The target was a DUF86 domain-containing protein from Cyanophyceae.

Target sequence: MPSRDWRLRLQDILESISEIEQRTKAMTFEEFAKNQTNIKAVLYDFIIIGEATRNVPKEIQSRYPLIPWRLMAGMRNVATHEYFQVNLSRAC

Starting nanobody sequence: EVQLVESGGGLVQPGRSLTLSCAASGFTDSIAIMGWYRQAPGKQRELVAAIFKSIAFYADSVKGRFTISRDNAKNSIYLQMNSLRPEDTALYYCAALTLKYLRNYWGQGTQVTVSS

Computed backbone of the complex, before any changes:
């Protein structure tokens, strides 16, 4: 496997995390929660991070011990569950 | 020259607090993630906490007791360690991962000893 491809994937993961931080940092939870577009954008970023993480081989993961691989691998499941609950809340 | 310099370690009694500091200097690439690892004698290094921008991650064993923070203007991180336990005794290493070239850097470590 070319190590250059995994560098790009890791940079994409860090970029996605940065986008989540920017959306959530700039507003209060109340402001964030009022806009369905913000909620869906963050949940989409969680799905991207989770999918990208699952595709990273363990030997690559071992090279980057500061990256929280276990947490990031679970983000897709968290995002799917929260999306379902958010949509149910809106329908009520 | 790239450097990570830890400070703030020492001997403390169980239940007390300590603050570790780590200052980064000499980096030409942006630092994406900084964090703390610890290693007790005869054990493997384990992640304690890491921070990317304002987002912090913690090992389960320290959640609720330890807090990591980052000062980007000083290229520094801090680890506030509350409710210390004897099992927190370890050499604590600062670590950094750079953004563009994805290189790992390690400090020399600062000893924390929690003894009753």
């Amino acid at each position: 496997m070319p190590s250059r491809d995994w560098r790009l994937r890791l940079q994409d993961i860090l970029e996605s995390i940065s986008e989540i931080e920017q959306r959530t940092k700039a507003m209060t939870f109340e402001e964030f929660a009022k806009n369905q577009t913000n909620i869906k954008a963050v949940l989409y970023d969680f799905i991207i991070i989770g999918e990208a993480t699952r595709n990273v081989p363990k030997e690559i993961q071992s090279r980057y011990p500061l990256i929280p691989w276990r947490l990031m691998a679970g983000m897709r499941n968290v995002a799917t569950h929260e999306y379902f609950q958010v949509n149910l809340s809106r329908a009520c | 020259e790239v450097q990570l310099v830890e400070s703030g370690g020492g001997l403390v009694q169980p239940g007390r607090s300590l603050t570790l500091s780590c200052a980064a200097s000499g980096f030409t690439d942006s630092i994406a993630i900084m964090g703390w690892y610890r290693q007790a004698p005869g054990k493997q290094r384990e992640l304690v906490a890491a921070i990317f921008k304002s987002i912090a991650f913690y090992a389960d064993s320290v959640k609720g007791r330890f807090t990591i923070s980052r000062d980007n203007a000083k290229n520094s991180i801090y680890l506030q360690m509350n409710s210390l336990r004897p099992e927190d005794t370890a050499l604590y290493y600062c670590a950094a991962l750079t953004l563009k070239y994805l290189r790992n850097y390690w400090g020399q470590g600062t000893q924390v000893t929690v003894s009753s």

All structures and outcomes described here were computed, and none was measured experimentally.

With I33R, L97R and L99D, the predicted hold of the binder on the target loosened greatly. Ile33 in CDR1 and Leu97 and Leu99 in CDR3 had together covered target Leu14, Tyr64, Leu66 and Ile67. The variant could not be placed reliably, probably because charged groups are costly to bury against nonpolar side chains. The starting design remained the template for further mutation.

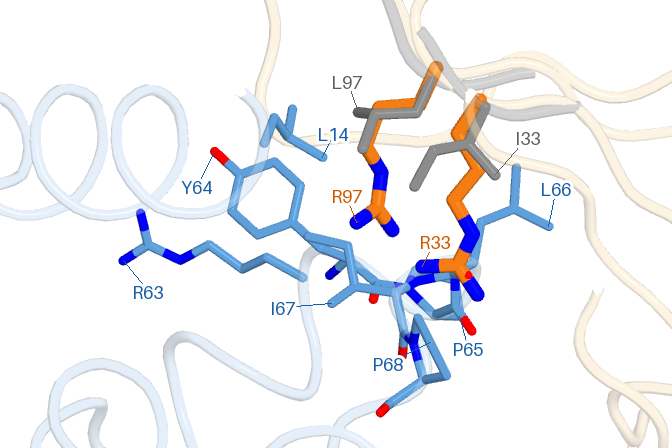
I33R and L97R are overlaid on the earlier pose near target Leu14, Tyr64 and Ile67, with old side chains gray, new ones orange and target residues blue. The close-ups each come from a single predicted structure, whose polar contacts are dashed; some don't hold up in repeat predictions, and the text doesn't count them.

For the G35S and S54N variant, the interface was predicted to bind worse. Ser54 in CDR2 had hydrogen-bonded to target Glu21, while Gly35 in CDR1 only grazed target Leu66. Either larger side chain may have fitted poorly, but no dependable pose emerged to show which.

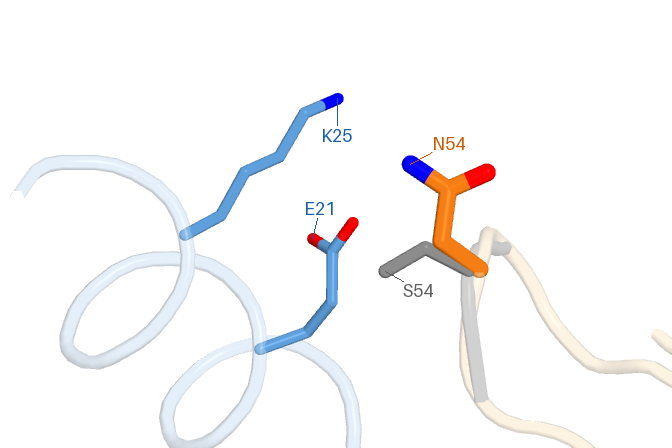
S54N is overlaid on the earlier pose beside target Glu21 and Lys25.

Together, T98D and L102E were an affinity-enhancing change in the model. In CDR3, Leu102 had rested against target Arg7, Leu10 and Tyr64; Glu102 kept the Tyr64 contact and formed a salt bridge with Arg7. Binder position 98 had no stable contact before or after, so charge pairing was a plausible explanation, although contacts also shifted elsewhere. Both mutations entered the template.

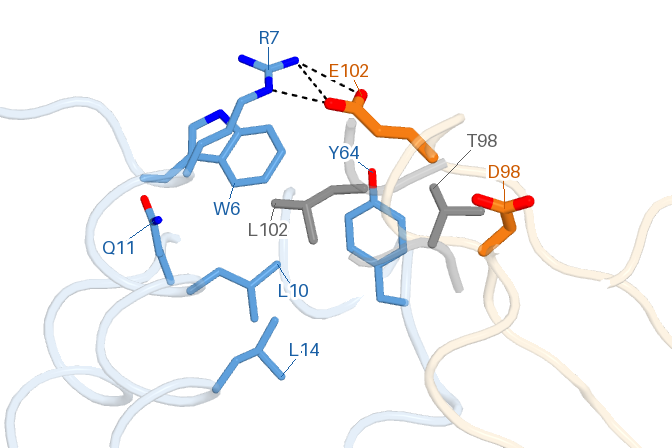
L102E and T98D are shown with target Arg7, Leu10 and Tyr64.

With S54K, F57L and L99Q, the computed hold on the target weakened sharply, and the binder's position became uncertain. The mutations removed the hydroxyl that bonded to target Glu21, the CDR2 ring that lay against target Ile17, Pro68 and Met75, and the leucine that met target Leu14. Any of these losses could have contributed.

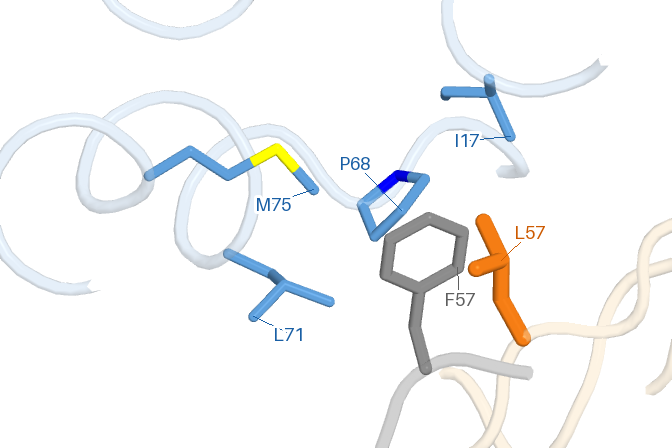
F57L is shown among target Ile17, Pro68, Leu71 and Met75.

For the CDR2 variant carrying F52M and I55T, the modelled interface bound worse. Met52 kept the phenylalanine's contact with target Ile17 but exchanged Leu14 for Met72. Thr55 hydrogen-bonded to target Glu21, giving up the isoleucine's packing against Ile17 and Glu21. The added polar bonds apparently did not repay the lost nonpolar contact.

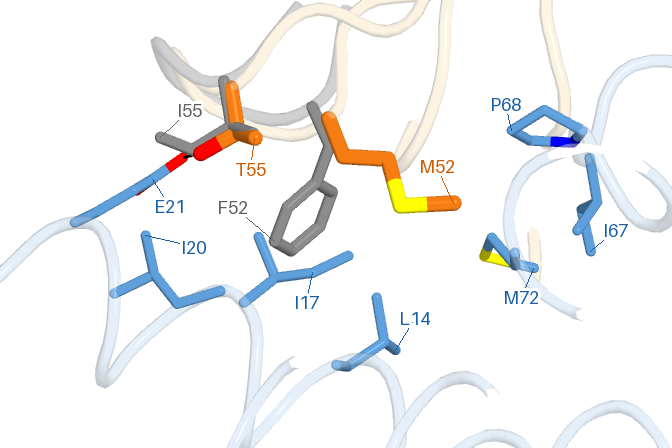
F52M and I55T appear with target Leu14, Ile17, Glu21 and Met72.

The pairing of M34T and A96E was predicted to reduce affinity. These CDR1 and CDR3 positions only brushed target Leu66 in either design, so direct contacts did not explain the result. Both usually face a nanobody's core, where polar replacements might disturb the support for the loops.

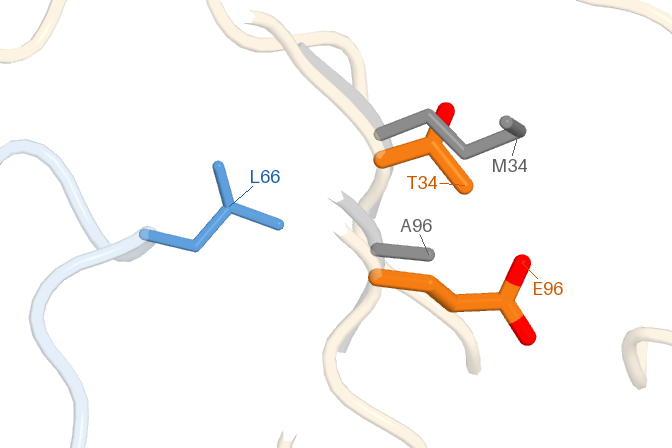
M34T and A96E are shown near target Leu66.

With F52M and E102L, the predicted hold was essentially unchanged. Binder residue 52 moved from target Leu14 and Ile17 to Pro68, and Leu102 lay against target Trp6 and Tyr64 without the Arg7 salt bridge. New contacts from binder Phe57 to target Leu71 and Met72 may have offset the losses. The template was kept.

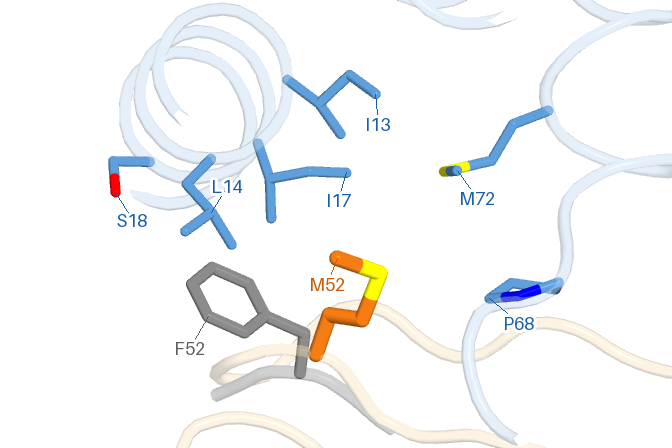
F52M is shown with target Leu14, Ile17 and Pro68.

For the I33F and K100R variant, the interface was computed to bind better. Binder Ile33 had touched target Leu66 and Ile67, and the larger Phe33 reached Leu14 and Pro68 as well. Residue 100 in CDR3 made no lasting contact in either form. Fuller coverage of the nonpolar patch was thus the likelier cause, though the trial did not separate the mutations. Both were carried forward.

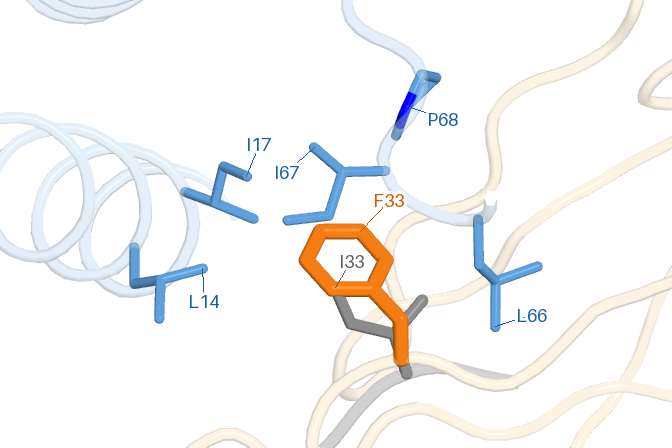
I33F is shown against target Leu14, Leu66, Ile67 and Pro68.

In combination, F33I and F52I were roughly affinity-neutral in the prediction. Binder Ile33 lost target Leu14 and Pro68, while Ile52 kept target Ile17 and traded Leu14 for Pro68. Binder Ala50 also reached that proline, suggesting that neighbors could compensate for the missing ring at position 33. The template retained both phenylalanines.

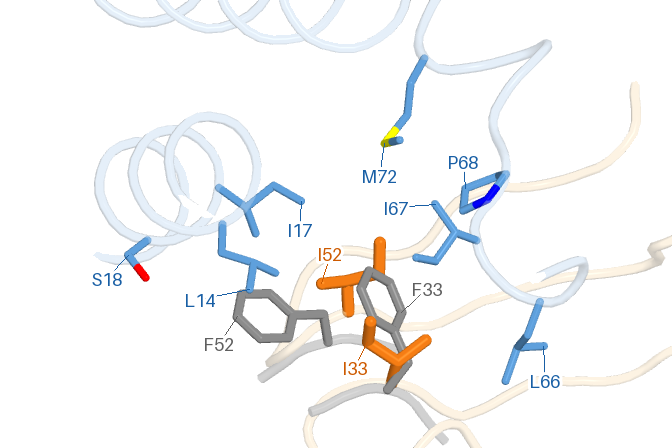
F33I and F52I appear beside target Leu14, Ile17, Ile67 and Pro68.

With F57L and Y58M, the modelled hold loosened markedly. Binder Phe57 had contacted target Ile17 and Pro68, whereas Leu57 met Pro68 and Met75. Its CDR2 neighbor at position 58 only skimmed target Leu71 in both designs. Leucine may have been too small to span the surface that the ring covered, although a structural effect of Y58M was also possible.

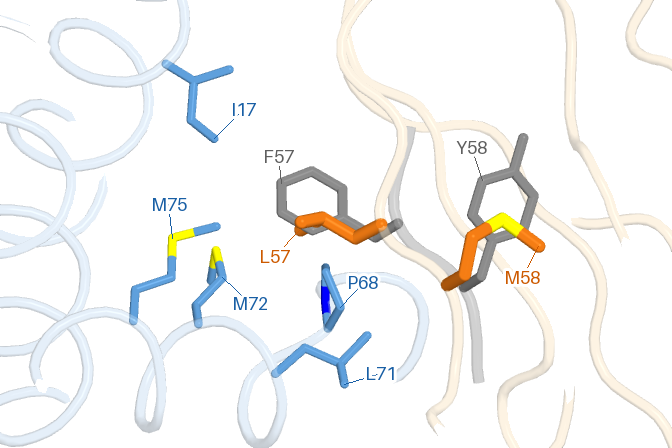
F57L and Y58M are shown with target Ile17, Pro68, Leu71 and Met75.

For the F52Y, L97V and Y101L variant, predicted binding at the interface improved. Tyr52 preserved the ring's contacts with target Leu14 and Ile17, and Val97 kept target Tyr64 while shifting from Ile67 to Leu66. Position 101 in CDR3 had no persistent partner. Nearby, binder Ala50, Phe57 and Leu99 gained contacts with target Pro68, Leu71 and Tyr64, respectively, suggesting a better overall fit. All three mutations joined the template.

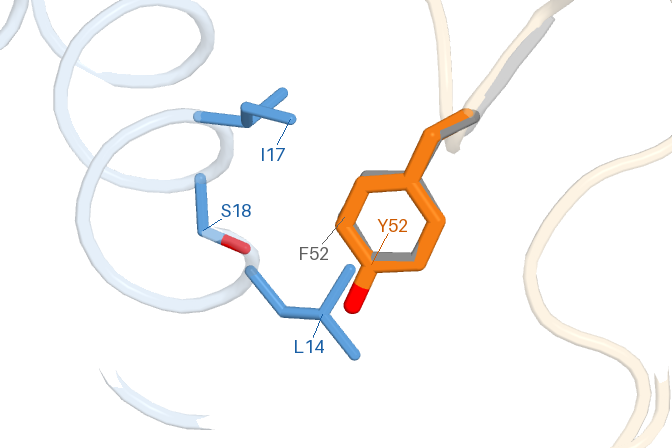
F52Y is shown beside target Leu14, Ile17 and Ser18.

The combination of F57Y and E102Y was a strongly affinity-reducing change in the model. Tyr57 hydrogen-bonded to the backbone of target Leu66 but lost Ile17 and Met72. Tyr102 lay against target Trp6, Arg7 and Tyr64, replacing the glutamate's salt bridges to Arg7 and Arg63. The new contacts seemingly could not make up for the lost charge pairing and altered packing.

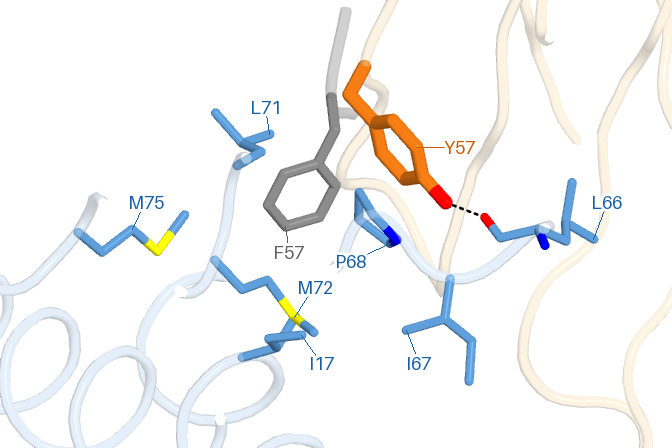
F57Y is shown among target Ile17, Leu66, Pro68 and Met72.

With F33Y and Y52L, the expected hold on the target became far weaker, and no reliable pose was found. Binder position 33 acquired a hydroxyl where it had faced target Leu14, Leu66, Ile67 and Pro68, while position 52 lost the ring that met target Leu14 and Ile17. Either could have disrupted this shared nonpolar patch.

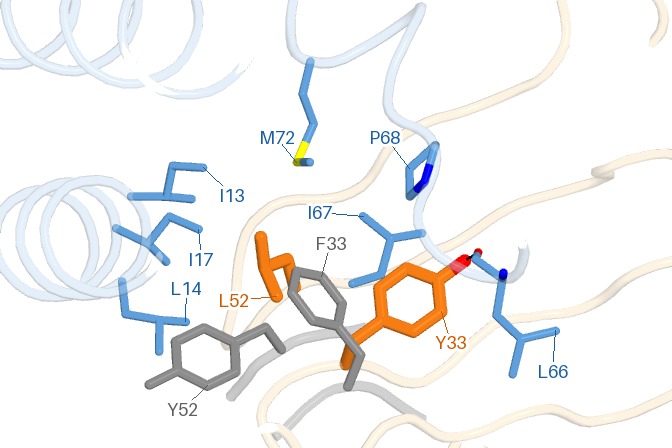
F33Y and Y52L appear with target Leu14, Ile17, Leu66 and Pro68.

For the F33L and V97P variant, the interface was predicted to bind much worse. The complex was too uncertain for new contacts to be assigned. Leu33 offered the target less surface than phenylalanine, and proline, which restricts the backbone and lacks an amide hydrogen, may have distorted CDR3 where Val97 had met target Tyr64 and Leu66.

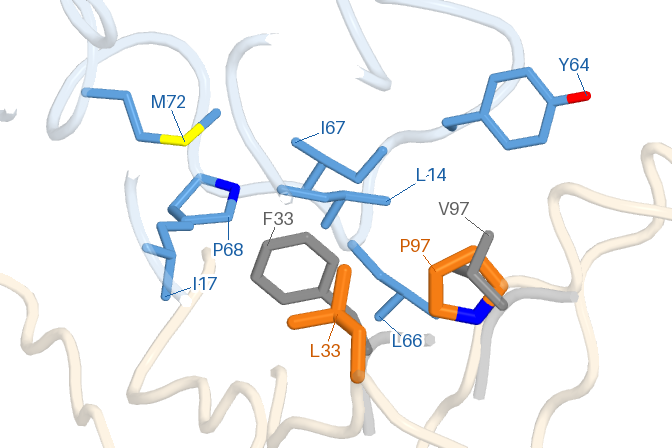
F33L and V97P are shown with target Leu14, Tyr64, Leu66 and Ile67.

Taken together, S54F, A95M and V97I greatly reduced the computed affinity and left no credible pose. Phe54 lacked the hydroxyl that had bonded to target Glu21. In CDR3, Ala95 and Val97 already touched target Leu66, so enlarging both may have crowded it.

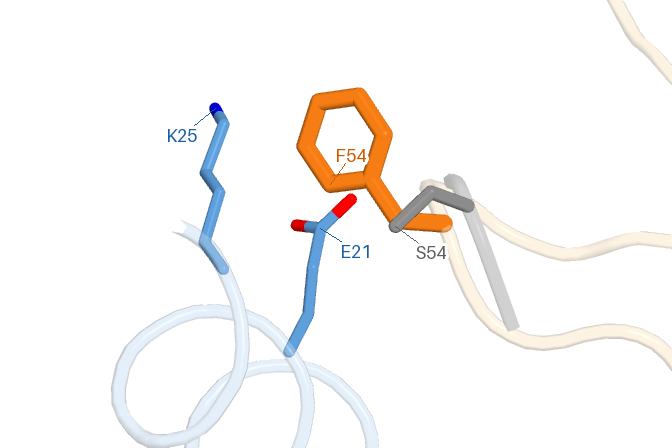
S54F is overlaid on the earlier pose near target Glu21 and Lys25.

With F33I and V97L, the predicted hold slackened greatly. Ile33 again lost target Leu14 and Pro68, and Leu97 moved from target Leu66 back to Ile67. In contrast to the earlier neutral trial with F33I, binder Ala50 lost its contact with target Pro68. The cost of a smaller residue 33 therefore appeared to depend on the surrounding side chains.

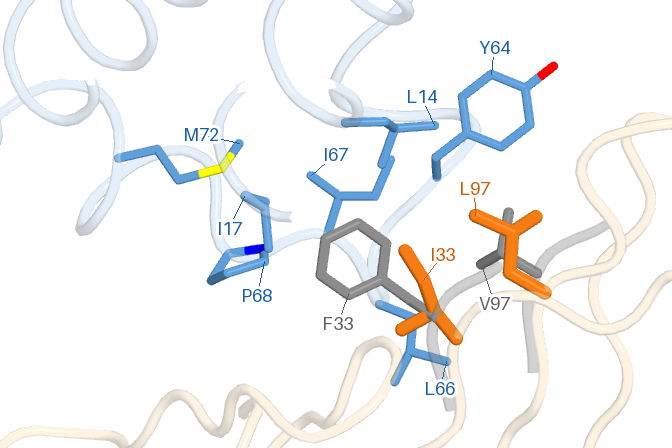
F33I and V97L are shown against target Leu14, Tyr64, Leu66 and Pro68.

For the Y52V, S54V and R103V variant, the modelled interface bound less well. Val52 exchanged target Leu14 for Pro68, and Val54 still touched target Glu21 but made none of the serine's hydrogen bonds. Binder Phe33 also lost target Leu66 and Pro68. These losses seemed more relevant than the mutation at CDR3 position 103, which remained at the fringe of target Tyr64.

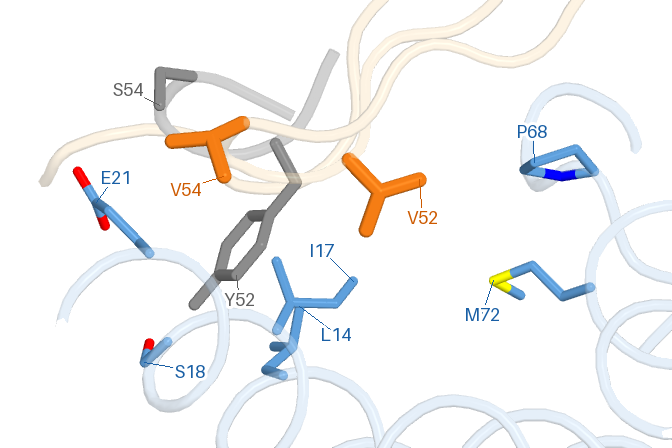
Y52V and S54V appear with target Leu14, Ile17, Glu21 and Pro68.

The F33Y and M34V pair was predicted to be an affinity-reducing change. Tyr33 retained target Leu66, Ile67 and Pro68 but lost Leu14, while binder residue 34 still had only marginal contact with target Leu66. A hydroxyl may have suited this nonpolar site poorly, consistent with the other F33Y variant, though altered core packing by Val34 could not be excluded.

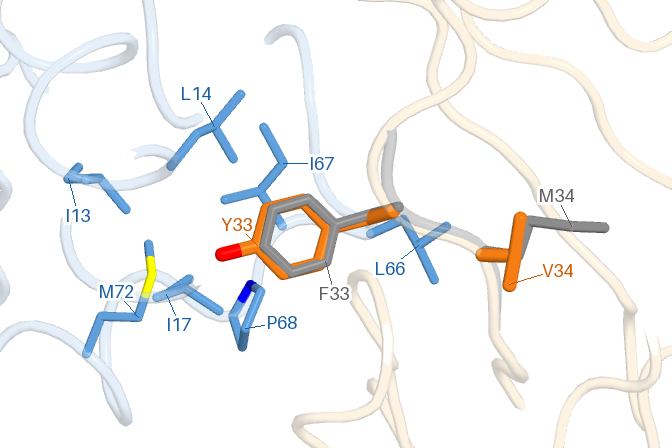
F33Y and M34V are shown with target Leu14, Leu66, Ile67 and Pro68.

The best design overall carried I33F, F52Y, L97V, T98D, K100R, Y101L and L102E. It was predicted to bind far better than the starting nanobody, with moderate confidence in the modelled interface.

Final sequence: EVQLVESGGGLVQPGRSLTLSCAASGFTDSIAFMGWYRQAPGKQRELVAAIYKSIAFYADSVKGRFTISRDNAKNSIYLQMNSLRPEDTALYYCAAVDLRLERNYWGQGTQVTVSS

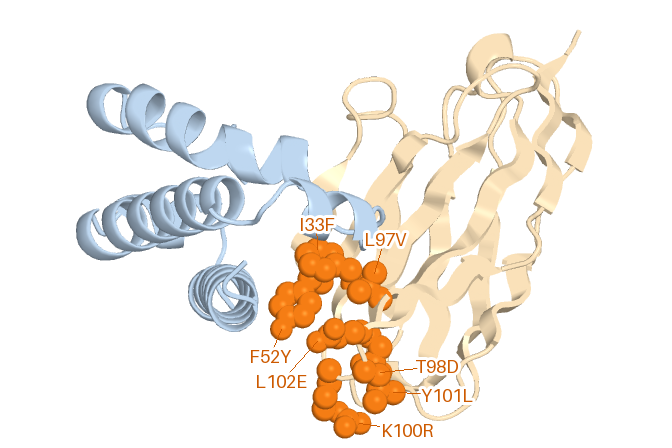
The whole final complex is shown with the target pale blue, the binder pale orange and the side chains that differ from the start as orange spheres.

The predictions favored a binder that covered the nonpolar surface formed by the target's helical Leu14 and Ile17 and its loop from Tyr64 to Pro68. Phenylalanine at binder positions 33 and 57, an aromatic ring at 52, compact Ala95 and Val97, and nonpolar Ile55 and Leu99 supplied this coverage. Around it, the favored polar groups were Ser54 for hydrogen bonds to target Glu21 and Glu102 for salt bridges to target Arg7 and Arg63. Binder Tyr37, Lys53 and Asn104 added hydrogen bonds but were never varied.

The predictions disfavored charges on the nonpolar patch, tyrosine at binder position 33 or 57, leucine at 57, replacement of Ser54 or Met34, and extra bulk or proline at the base of CDR3. Positions 33, 52 and 102 tolerated some substitutions when neighboring contacts rearranged. Because every trial combined mutations, these preferences for individual residues remained inferences.